Mutating a minibinder against the ISSmi3 transposase

The target is the ISSmi3 transposase from Lactobacillales, or possibly one domain of it.

Target sequence: MTKHKHLTLSERNDIQLGLERGETFKAIGQSILKDTTTVSKEVKRNKQVRESTCDNLPCPLLDKAPFVCNGCPKRRQNCGYKKTFYLRELPLTT

Starting binder sequence: SLKAKKALYKRMERAIKRRKMNLRRMLRNYHARKGSMSSSEKKAFRNRYARRMDRLQDMMIDLMELGKEIEELEEELAAAGGGHHHHHN

The two are predicted to dock like this:
């Protein structure tokens, strides 16, 4: 992780849930009393590309906030693109 | 200054729009060419596209940050003007 003090596990859980409900960074920030930019930086820094047996392109829709697939209707389906998720806990490899 | 930050915001916004258009163009060209591309060439394209997307996302976050700075400065100036002005409505 980074060396600056950061969001709690509870706050990170709220970010993940908000993303899955399709909420904006602004709306999530309002609910956890954090700036929109604090949320956006947290998501961008800690999002994870899902490993895939297909060497697919990242989804073209990731040119829009929130830059992750958490709220996508197809998040649990094969959409033909490489998926990216924000998870409240980072993979153990980091 | 507030005026300078607003001008920068507009420039970055236009740059982001141009980068989105460029990514769209790259993708169209890829689909038109991919039938004649090797596996290695396709992989190189996918990596380049992903890097360009990542940079675009960083620019968009920087724009959000600049937008927040502008809002804070507007609030600060309004509070300072209110202090000089006493209250107002």
């Amino acid at each position: 992780m980074t060396k600056h003090k950061h969001l709690t596990l509870s706050e990170r859980n709220d970010i993940q849930l908000g993303l899955e409900r399709g909420e904006t960074f602004k709306a999530i920030g309002q609910s956890i009393l954090k700036d929109t930019t604090t949320v956006s930086k947290e998501v961008k820094r800690n999002k994870q590309v899902r490993e895939s047996t297909c060497d697919n392109l990242p989804c073209p829709l990731l040119d829009k906030a929130p830059f992750v697939c958490n709220g996508c209707p197809k998040r649990r389906q094969n959409c033909g693109y490489k998926k990216t998720f924000y998870l409240r806990e980072l993979p153990l490899t980091t | 200054s507030l005026k300078a930050k607003k001008a920068l915001y507009k420039r970055m916004e236009r740059a982001i729009k141009r980068r989105k258009m460029n990514l769209r163009r790259m993708l169209r060209n890829y689909h038109a060419r991919k039938g004649s591309m090797s596996s290695s060439e396709k992989k190189a394209f996918r990596n380049r596209y992903a890097r360009r997307m990542d940079r675009l996302q960083d620019m968009m976050i920087d724009l959000m940050e600049l937008g927040k700075e502008i809002e804070e400065l507007e609030e600060e100036l309004a509070a300072a003007g209110g202090g000089h002005h006493h209250h107002h409505n």

Every structure and every change in binding described here comes from computation, and none has been measured.

The starting binder serves as the template for the first mutant, p.Phe45Asn/p.Met53Gly. On the binder's second helix, Phe45 rests against target Leu57, and Met53 against target Pro60, Leu62 and Asp63. The pair is predicted to impair binding severely. The model cannot place the mutant reliably, perhaps because it loses hydrophobic surface and glycine weakens the helix. The template stays as it is.

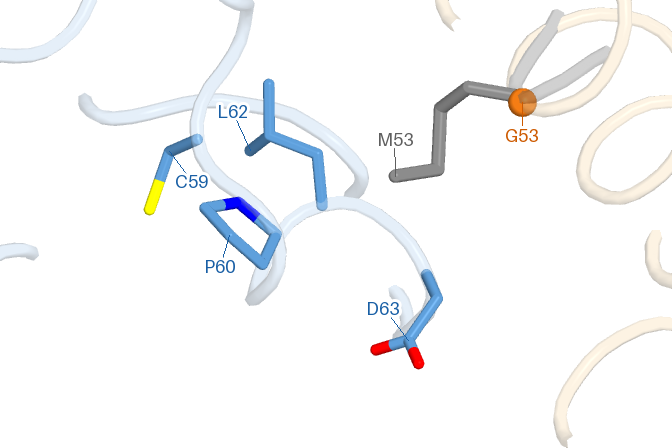
Binder p.Met53Gly is overlaid near target Pro60, Leu62 and Asp63, with the old side chain gray, the new residue orange and target residues blue. Throughout, dashed lines are the polar contacts of just the one model drawn; the text goes by what most predictions agree on, which may be fewer bonds.

In p.Gln57Asn/p.Ile61Tyr, both original residues lie on the second helix against target Lys44 and Phe67, and binder Gln57 also hydrogen-bonds to the backbone of target Leu62. By the model, this mutant is far less likely to bind. No dependable pose emerges. Asparagine may be too short to reach that backbone, or tyrosine too bulky for the space.

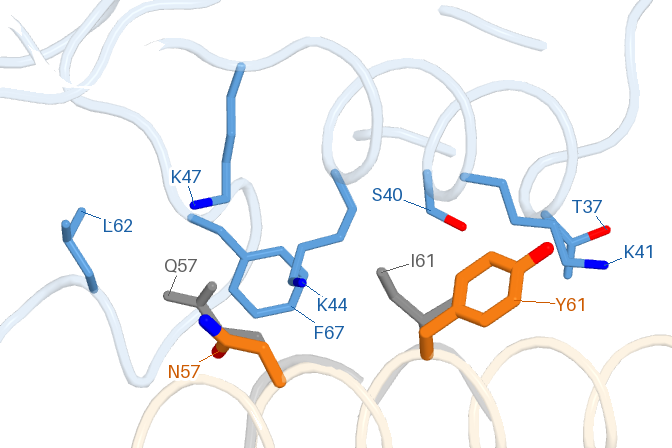
Binder p.Gln57Asn/p.Ile61Tyr is overlaid beside target Lys44, Leu62 and Phe67.

Farther along that helix comes p.Glu65Ile/p.Lys68Leu. Binder Glu65 forms a salt bridge with target Lys41, binder Lys68 forms one with target Asp35, and both touch target Thr37. The change is expected to hurt greatly, and the mutant's placement is uncertain. Facing this polar patch with hydrocarbon at both positions plausibly leaves its charges and hydroxyls without partners.

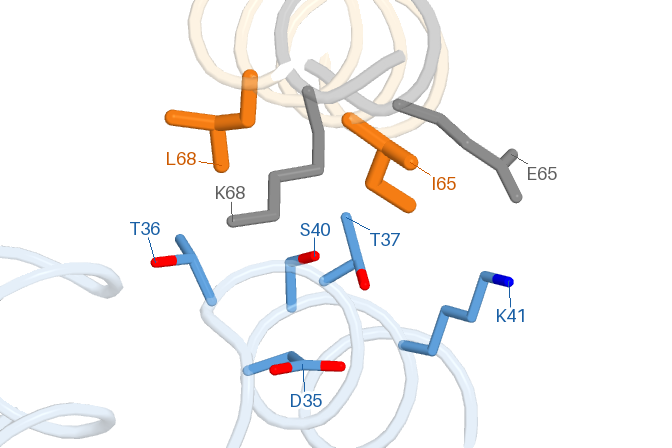
Binder p.Glu65Ile/p.Lys68Leu appears with target Asp35, Thr37 and Lys41.

The mutant p.Lys20Arg/p.Met64Glu alters both helices. Binder Lys20, on the first, hydrogen-bonds to the backbone of target Asp63, while binder Met64 touches target Phe25 and Phe67. It is superior by the score and becomes the template. Arg20 keeps the hydrogen bond, adds a salt bridge to target Asp63 and reaches target Lys64. Glu64 meets target Thr36 and Thr37 and hydrogen-bonds to target Ser40. Binder Arg24 also pairs with target Asp63. These added polar contacts may explain the gain, though neither mutation can be credited alone.

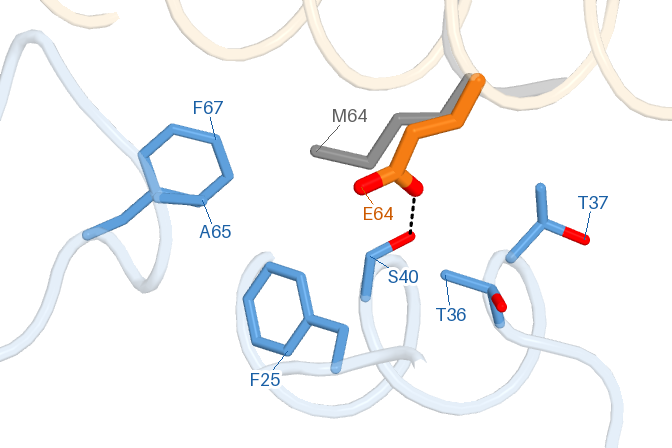
Binder p.Met64Glu is drawn among target Phe25, Thr36, Thr37, Ser40 and Phe67.

Next is p.Leu27His/p.Lys68Glu. Leu27, on the binder's first helix, touches target Pro60, and binder Lys68 still pairs with target Asp35. The mutations are predicted to improve binding, and both enter the template. His27 lies against target Leu57, Pro60 and Tyr81 and hydrogen-bonds to the backbone of target Pro58, a job leucine's side chain cannot do. Glu68 hydrogen-bonds to target Thr37. Together these gains seem to outweigh placing an acid near target Asp35 and losing the salt bridge from binder Arg46 to target Asp55.

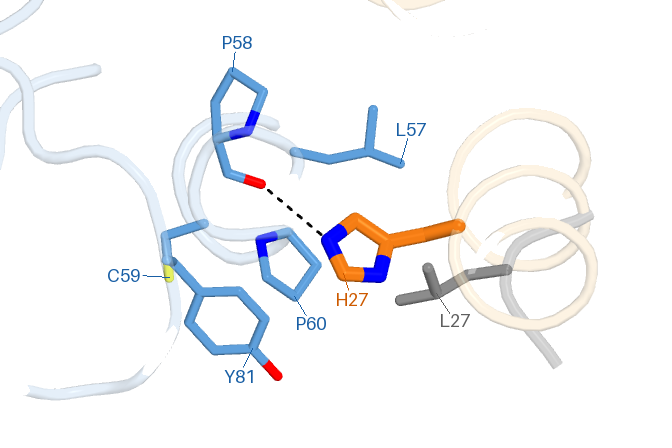
Binder p.Leu27His is shown with target Leu57, Pro58, Pro60 and Tyr81.

In p.Tyr49Trp/p.Gln57Glu, binder Tyr49 starts out on target Leu57 and Pro58, and binder Gln57 on target Lys44, Phe67 and the Leu62 backbone. The mutant is about level by the score, so the template stands. Trp49 covers the same residues. Glu57 trades the backbone hydrogen bond for a salt bridge with target Lys47, while binder Ile61 leaves target Phe67. Gains and losses may cancel.

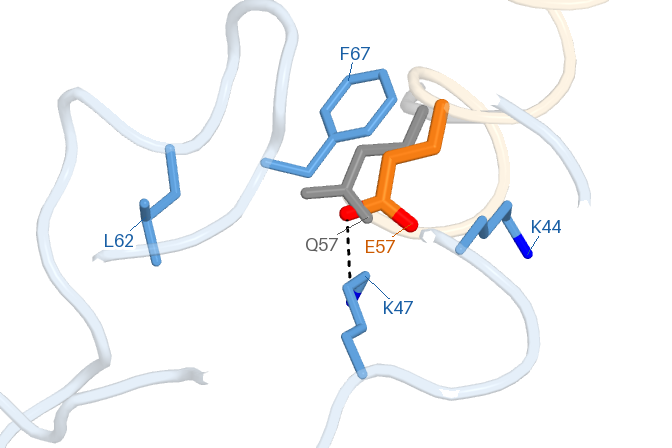
Binder p.Gln57Glu appears beside target Lys44, Lys47, Leu62 and Phe67.

The mutations p.Arg46Leu/p.Glu65Leu remove charges from the second helix. Binder Arg46 touches target Asp55 and Leu57 near the like charge of target Lys82, and binder Glu65 pairs with target Lys41. Predicted binding hardly changes, and neither is kept. Leu46 retains target Leu57, and Leu65 touches target Thr37. Relief of repulsion might offset the lost salt bridge, or neither charge may matter much.

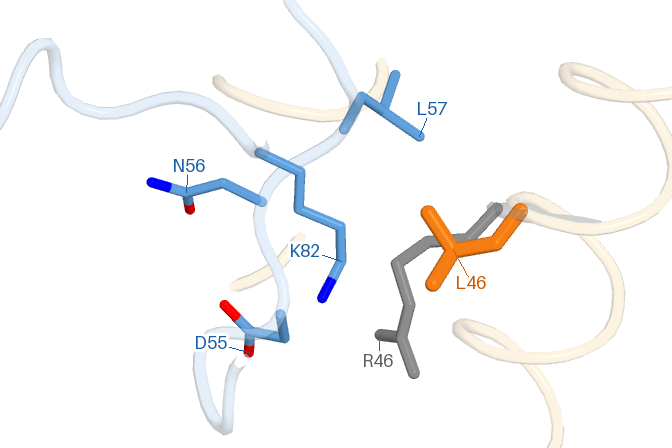
Binder p.Arg46Leu is drawn with target Asp55, Leu57 and Lys82.

On the first helix, p.Arg20Lys/p.His31Phe replaces an arginine that engages target Asp63 and Lys64 and a histidine that touches target Asn56. This is expected neither to help nor to hurt, and the template is unchanged. Lys20 keeps the backbone hydrogen bond without the salt bridge, Phe31 meets target Tyr81, and binder Arg46 pairs again with target Asp55. Either basic residue appears workable at position 20, although the other changes could mask a cost.

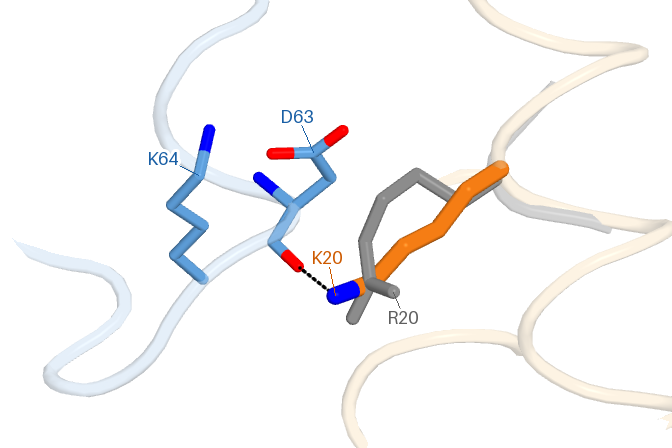
Binder p.Arg20Lys is shown beside target Asp63 and Lys64.

With p.Ile61Glu/p.Glu64Leu, a hydrophobic position and an acidic one exchange character. Binder Ile61 sits among target Ser40, Lys41, Lys44 and Phe67, and binder Glu64 contacts target Thr36, Thr37 and Ser40. The mutant is far inferior by the score. The binder shifts, bringing Glu61 to target Arg75 and Arg76 and leaving Leu64 without a consistent partner. Binder Asp54 and Gln57 lose target Lys44. One reading is that a charge fits poorly where isoleucine lay against an aromatic ring.

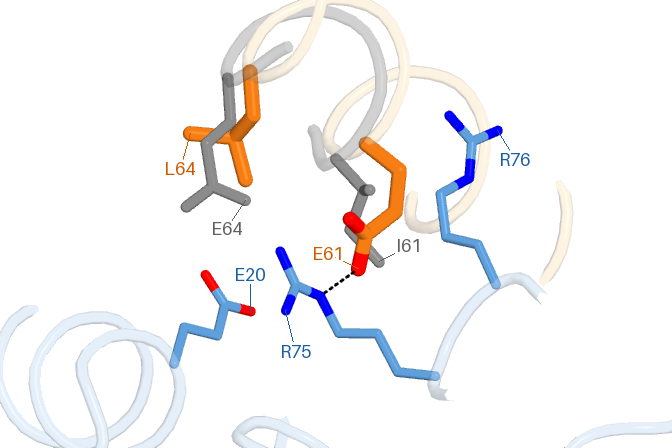
Binder p.Ile61Glu/p.Glu64Leu is overlaid near target Glu20, Arg75 and Arg76.

The mutant p.Tyr30Lys/p.Lys42Ala changes a residue on each helix. Binder Tyr30 hydrogen-bonds to the backbone of target Asp55 and touches target Leu57, while binder Lys42 forms a salt bridge with that aspartate. By the model, it is about as likely to bind as the template, which stays. Lys30 still touches target Leu57, and Ala42 makes no lasting contact. Binder Arg46 pairs with target Asp55, possibly compensating.

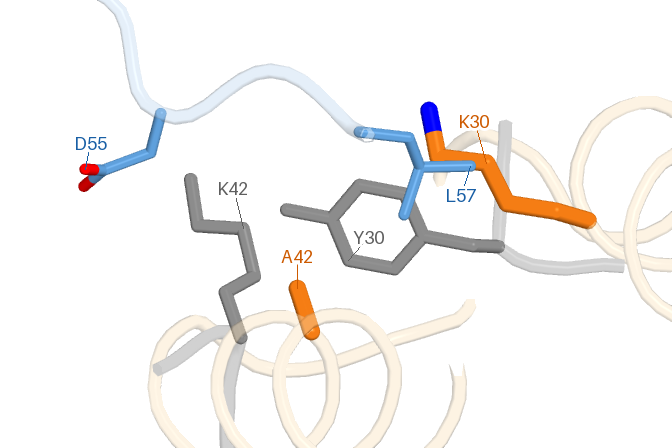
Binder p.Tyr30Lys/p.Lys42Ala appears with target Asp55 and Leu57.

In p.Ile61Phe/p.Glu64Gln, the outgoing isoleucine touches target Ser40, Lys41, Lys44 and Phe67, and the glutamate touches target Thr36, Thr37 and Ser40. The pair is predicted to impair binding. Phe61 gains target Phe25 but loses target Lys41, and Gln64 keeps only the hydrogen bond to target Ser40. Binder Asp54 and Gln57 let go of target Lys44, suggesting that the larger ring disturbs its neighbors' fit.

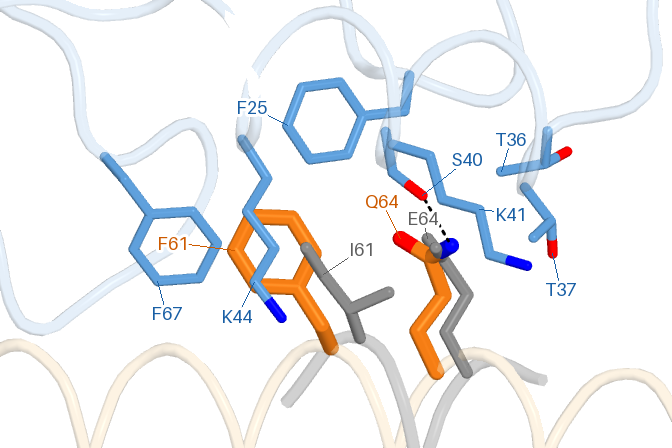
Binder p.Ile61Phe/p.Glu64Gln is drawn among target Phe25, Ser40, Lys44 and Phe67.

The mutations p.Glu64Gln/p.Glu68Ala neutralize the binder acids that hydrogen-bond to target Ser40 and Thr37, respectively. They are expected to hurt badly. The binder adopts another pose, with Gln64 at target Asn13, Gln16 and Leu17, and Ala68 against that same leucine. The acids may help align this end of the helix, and alanine has no side-chain group for hydrogen bonding.

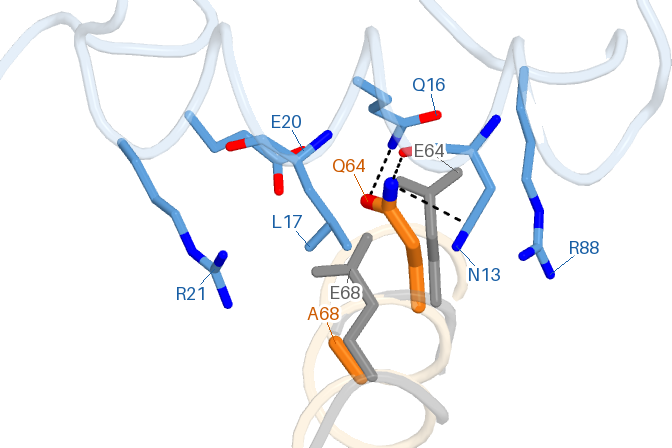
Binder p.Glu64Gln/p.Glu68Ala is overlaid beside target Asn13, Gln16 and Leu17.

Next comes p.His27Tyr/p.Gln57Asp. Binder His27 hydrogen-bonds to the backbone of target Pro58, and binder Gln57 to that of target Leu62. The model finds this mutant much less likely to bind and gives it no trustworthy placement. Backbone hydrogen bonds demand precise reach, so tyrosine may be too long or aspartate too short. Charge alone is a weak explanation, since glutamate was tolerated at position 57.

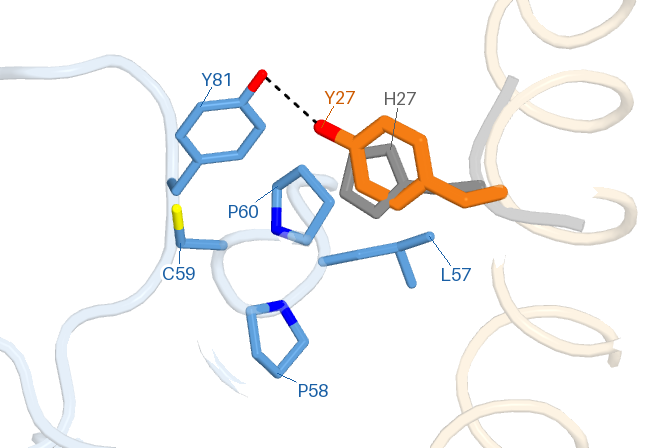
Binder p.His27Tyr is shown with target Leu57, Pro58, Pro60 and Tyr81.

The mutant p.Glu64Thr/p.Glu68Asp shortens binder Glu64, which contacts target Thr36, Thr37 and Ser40, and binder Glu68, which hydrogen-bonds to target Thr37. It is inferior by the score. In a different pose, Thr64 hydrogen-bonds to target Gln16 and Asp68 pairs with target Arg21. The shorter side chains may fail to reach the original patch, even though both remain polar.

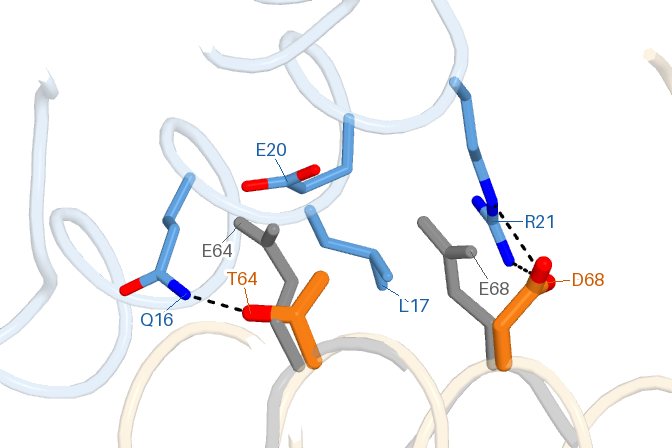
Binder p.Glu64Thr/p.Glu68Asp is overlaid near target Gln16, Leu17 and Arg21.

In p.Glu64Tyr/p.Glu65Gln, the first glutamate starts on target Thr36, Thr37 and Ser40, and the second in a salt bridge with target Lys41. The change is expected to help, and this mutant becomes the template. Tyr64 lies against target Phe25, Thr36 and Ser40, the backbone of Gln65 hydrogen-bonds to target Thr37, and binder Glu68 now touches target Asp35. Tyrosine plausibly suits a border between aromatic and polar surface, though its share of the gain is not isolated.

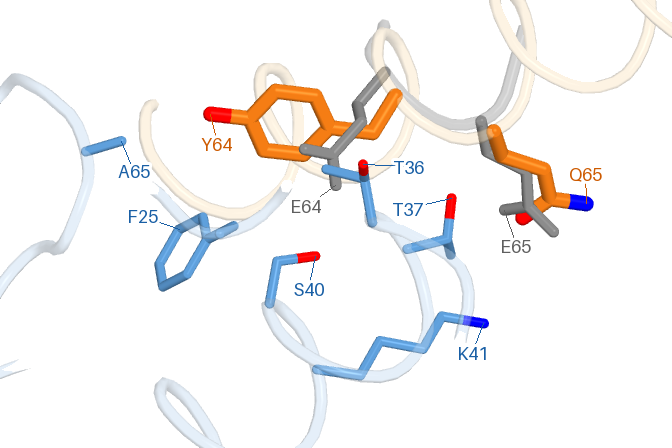
Binder p.Glu64Tyr/p.Glu65Gln appears with target Phe25, Thr36, Thr37, Ser40 and Lys41.

The pair p.Arg20Glu/p.Tyr49Phe reverses a binder charge that pairs with target Asp63 and removes the hydroxyl from a ring on target Leu57 and Pro58. It is predicted to impair binding sharply. Phe49 keeps the same partners, but Glu20 now faces a like charge, and binder His31 loses target Asn56 and the Leu57 backbone. Repulsion from target Asp63 is the likelier cause, although the mutations are not tested separately.

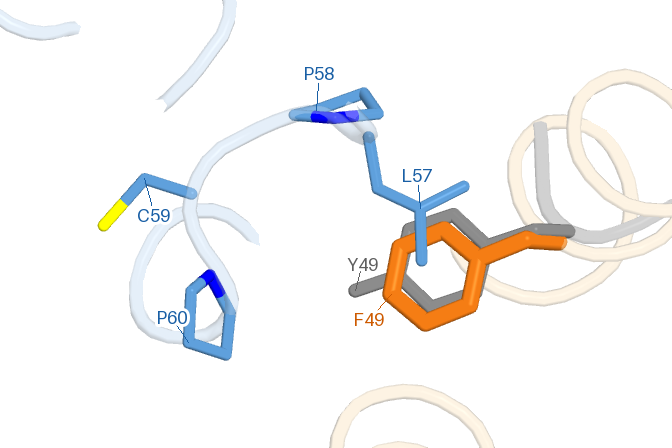
Binder p.Tyr49Phe is drawn beside target Leu57 and Pro58.

With p.Met53Gly/p.Gln57Asn, the binder gives up a methionine on target Leu62 and Asp63 and a glutamine on target Lys44, Phe67 and the Leu62 backbone. By the score, the result is greatly inferior. No reliable pose is found. Each mutation has already appeared in a different pair that fared as poorly, which suggests that the middle of this helix needs long side chains.

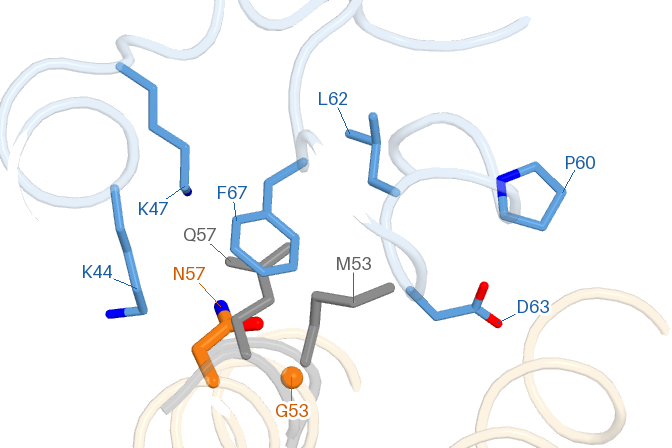
Binder p.Met53Gly/p.Gln57Asn is overlaid among target Lys44, Leu62, Asp63 and Phe67.

The mutant p.Lys42Val/p.Asp54Glu alters salt bridges along the second helix, from binder Lys42 to target Asp55 and from binder Asp54 to target Lys44. It is less likely to bind, by the model. Glu54 reaches both target Lys44 and Lys47, but Val42 has no stable partner, and binder Tyr30 and His31 lose contacts along the target's Asp55 to Leu57 stretch. Loosening at that loop may outweigh the added salt bridge.

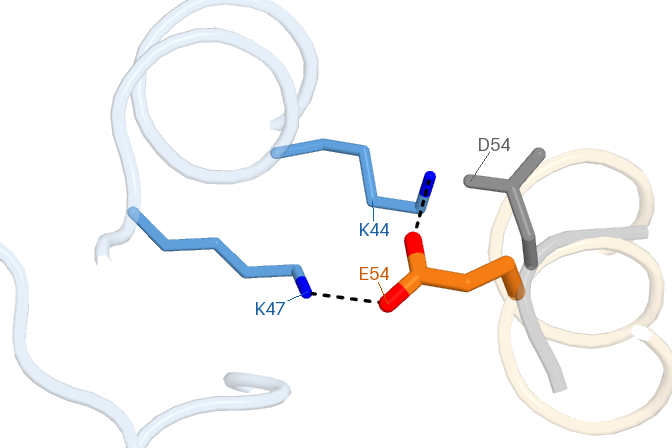
Binder p.Asp54Glu is shown with target Lys44 and Lys47.

In p.Tyr30Trp/p.Phe45Tyr, both aromatic side chains grow. Binder Tyr30 touches target Asp55 and Leu57 and hydrogen-bonds to the aspartate's backbone, while binder Phe45 only grazes the leucine. The mutations are expected to hurt. The binder sits differently, with both new rings on target Leu92 and Trp30 hydrogen-bonded to target Thr93. Crowding at the original loop is possible, but the contacts do not explain the move.

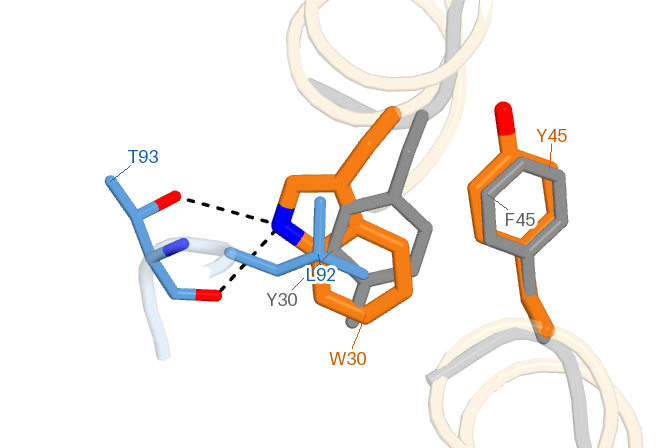
Binder p.Tyr30Trp/p.Phe45Tyr is overlaid beside target Leu92 and Thr93.

The best design overall carries p.Lys20Arg/p.Leu27His/p.Met64Tyr/p.Glu65Gln/p.Lys68Glu. By the model, it is far more likely to bind than the starting binder, and its interface is predicted with confidence.

Final binder sequence: SLKAKKALYKRMERAIKRRRMNLRRMHRNYHARKGSMSSSEKKAFRNRYARRMDRLQDMMIDLYQLGEEIEELEEELAAAGGGHHHHHN

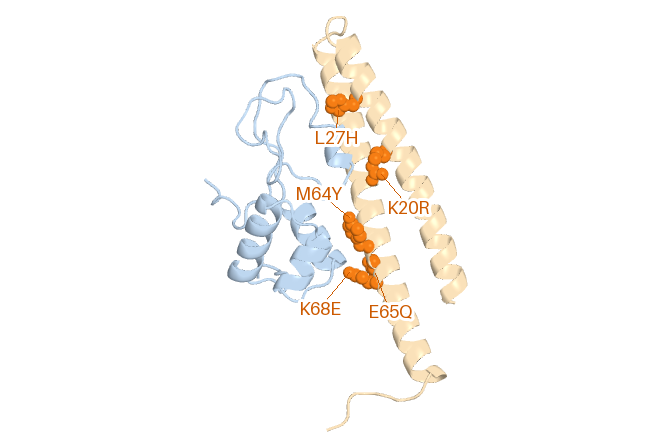
The whole final complex has the target in pale blue, the binder in pale orange and the side chains that differ from the start as orange spheres.

On the binder's first helix, the predictions favor a basic residue at position 20, supported by Arg24, facing target Asp63. They also favor histidine at 27, which can both lie against the target's Leu57 to Pro60 stretch and hydrogen-bond to its backbone. On the second helix, they favor methionine at 53 against target Leu62, an acid at 54 near target Lys44, a side chain of glutamine's length at 57, and isoleucine at 61 against target Lys44 and Phe67. Beyond these, they favor tyrosine at 64 beside target Phe25 and Ser40, and glutamate at 68 reaching target Thr37. Binder positions 31, 46 and 65 look more permissive, and 49 accepts tryptophan.

The predictions argue against an acid at binder position 20, tyrosine at 27, glycine at 53, a shortened side chain at 57, an acid or aromatic ring at 61, and shortening 64 and 68 together. Because every mutation comes paired with another, these preferences remain inferences. Across them, a new salt bridge does not ensure better predicted binding, and the favored side chains are those that add contacts while leaving the binder in its original pose.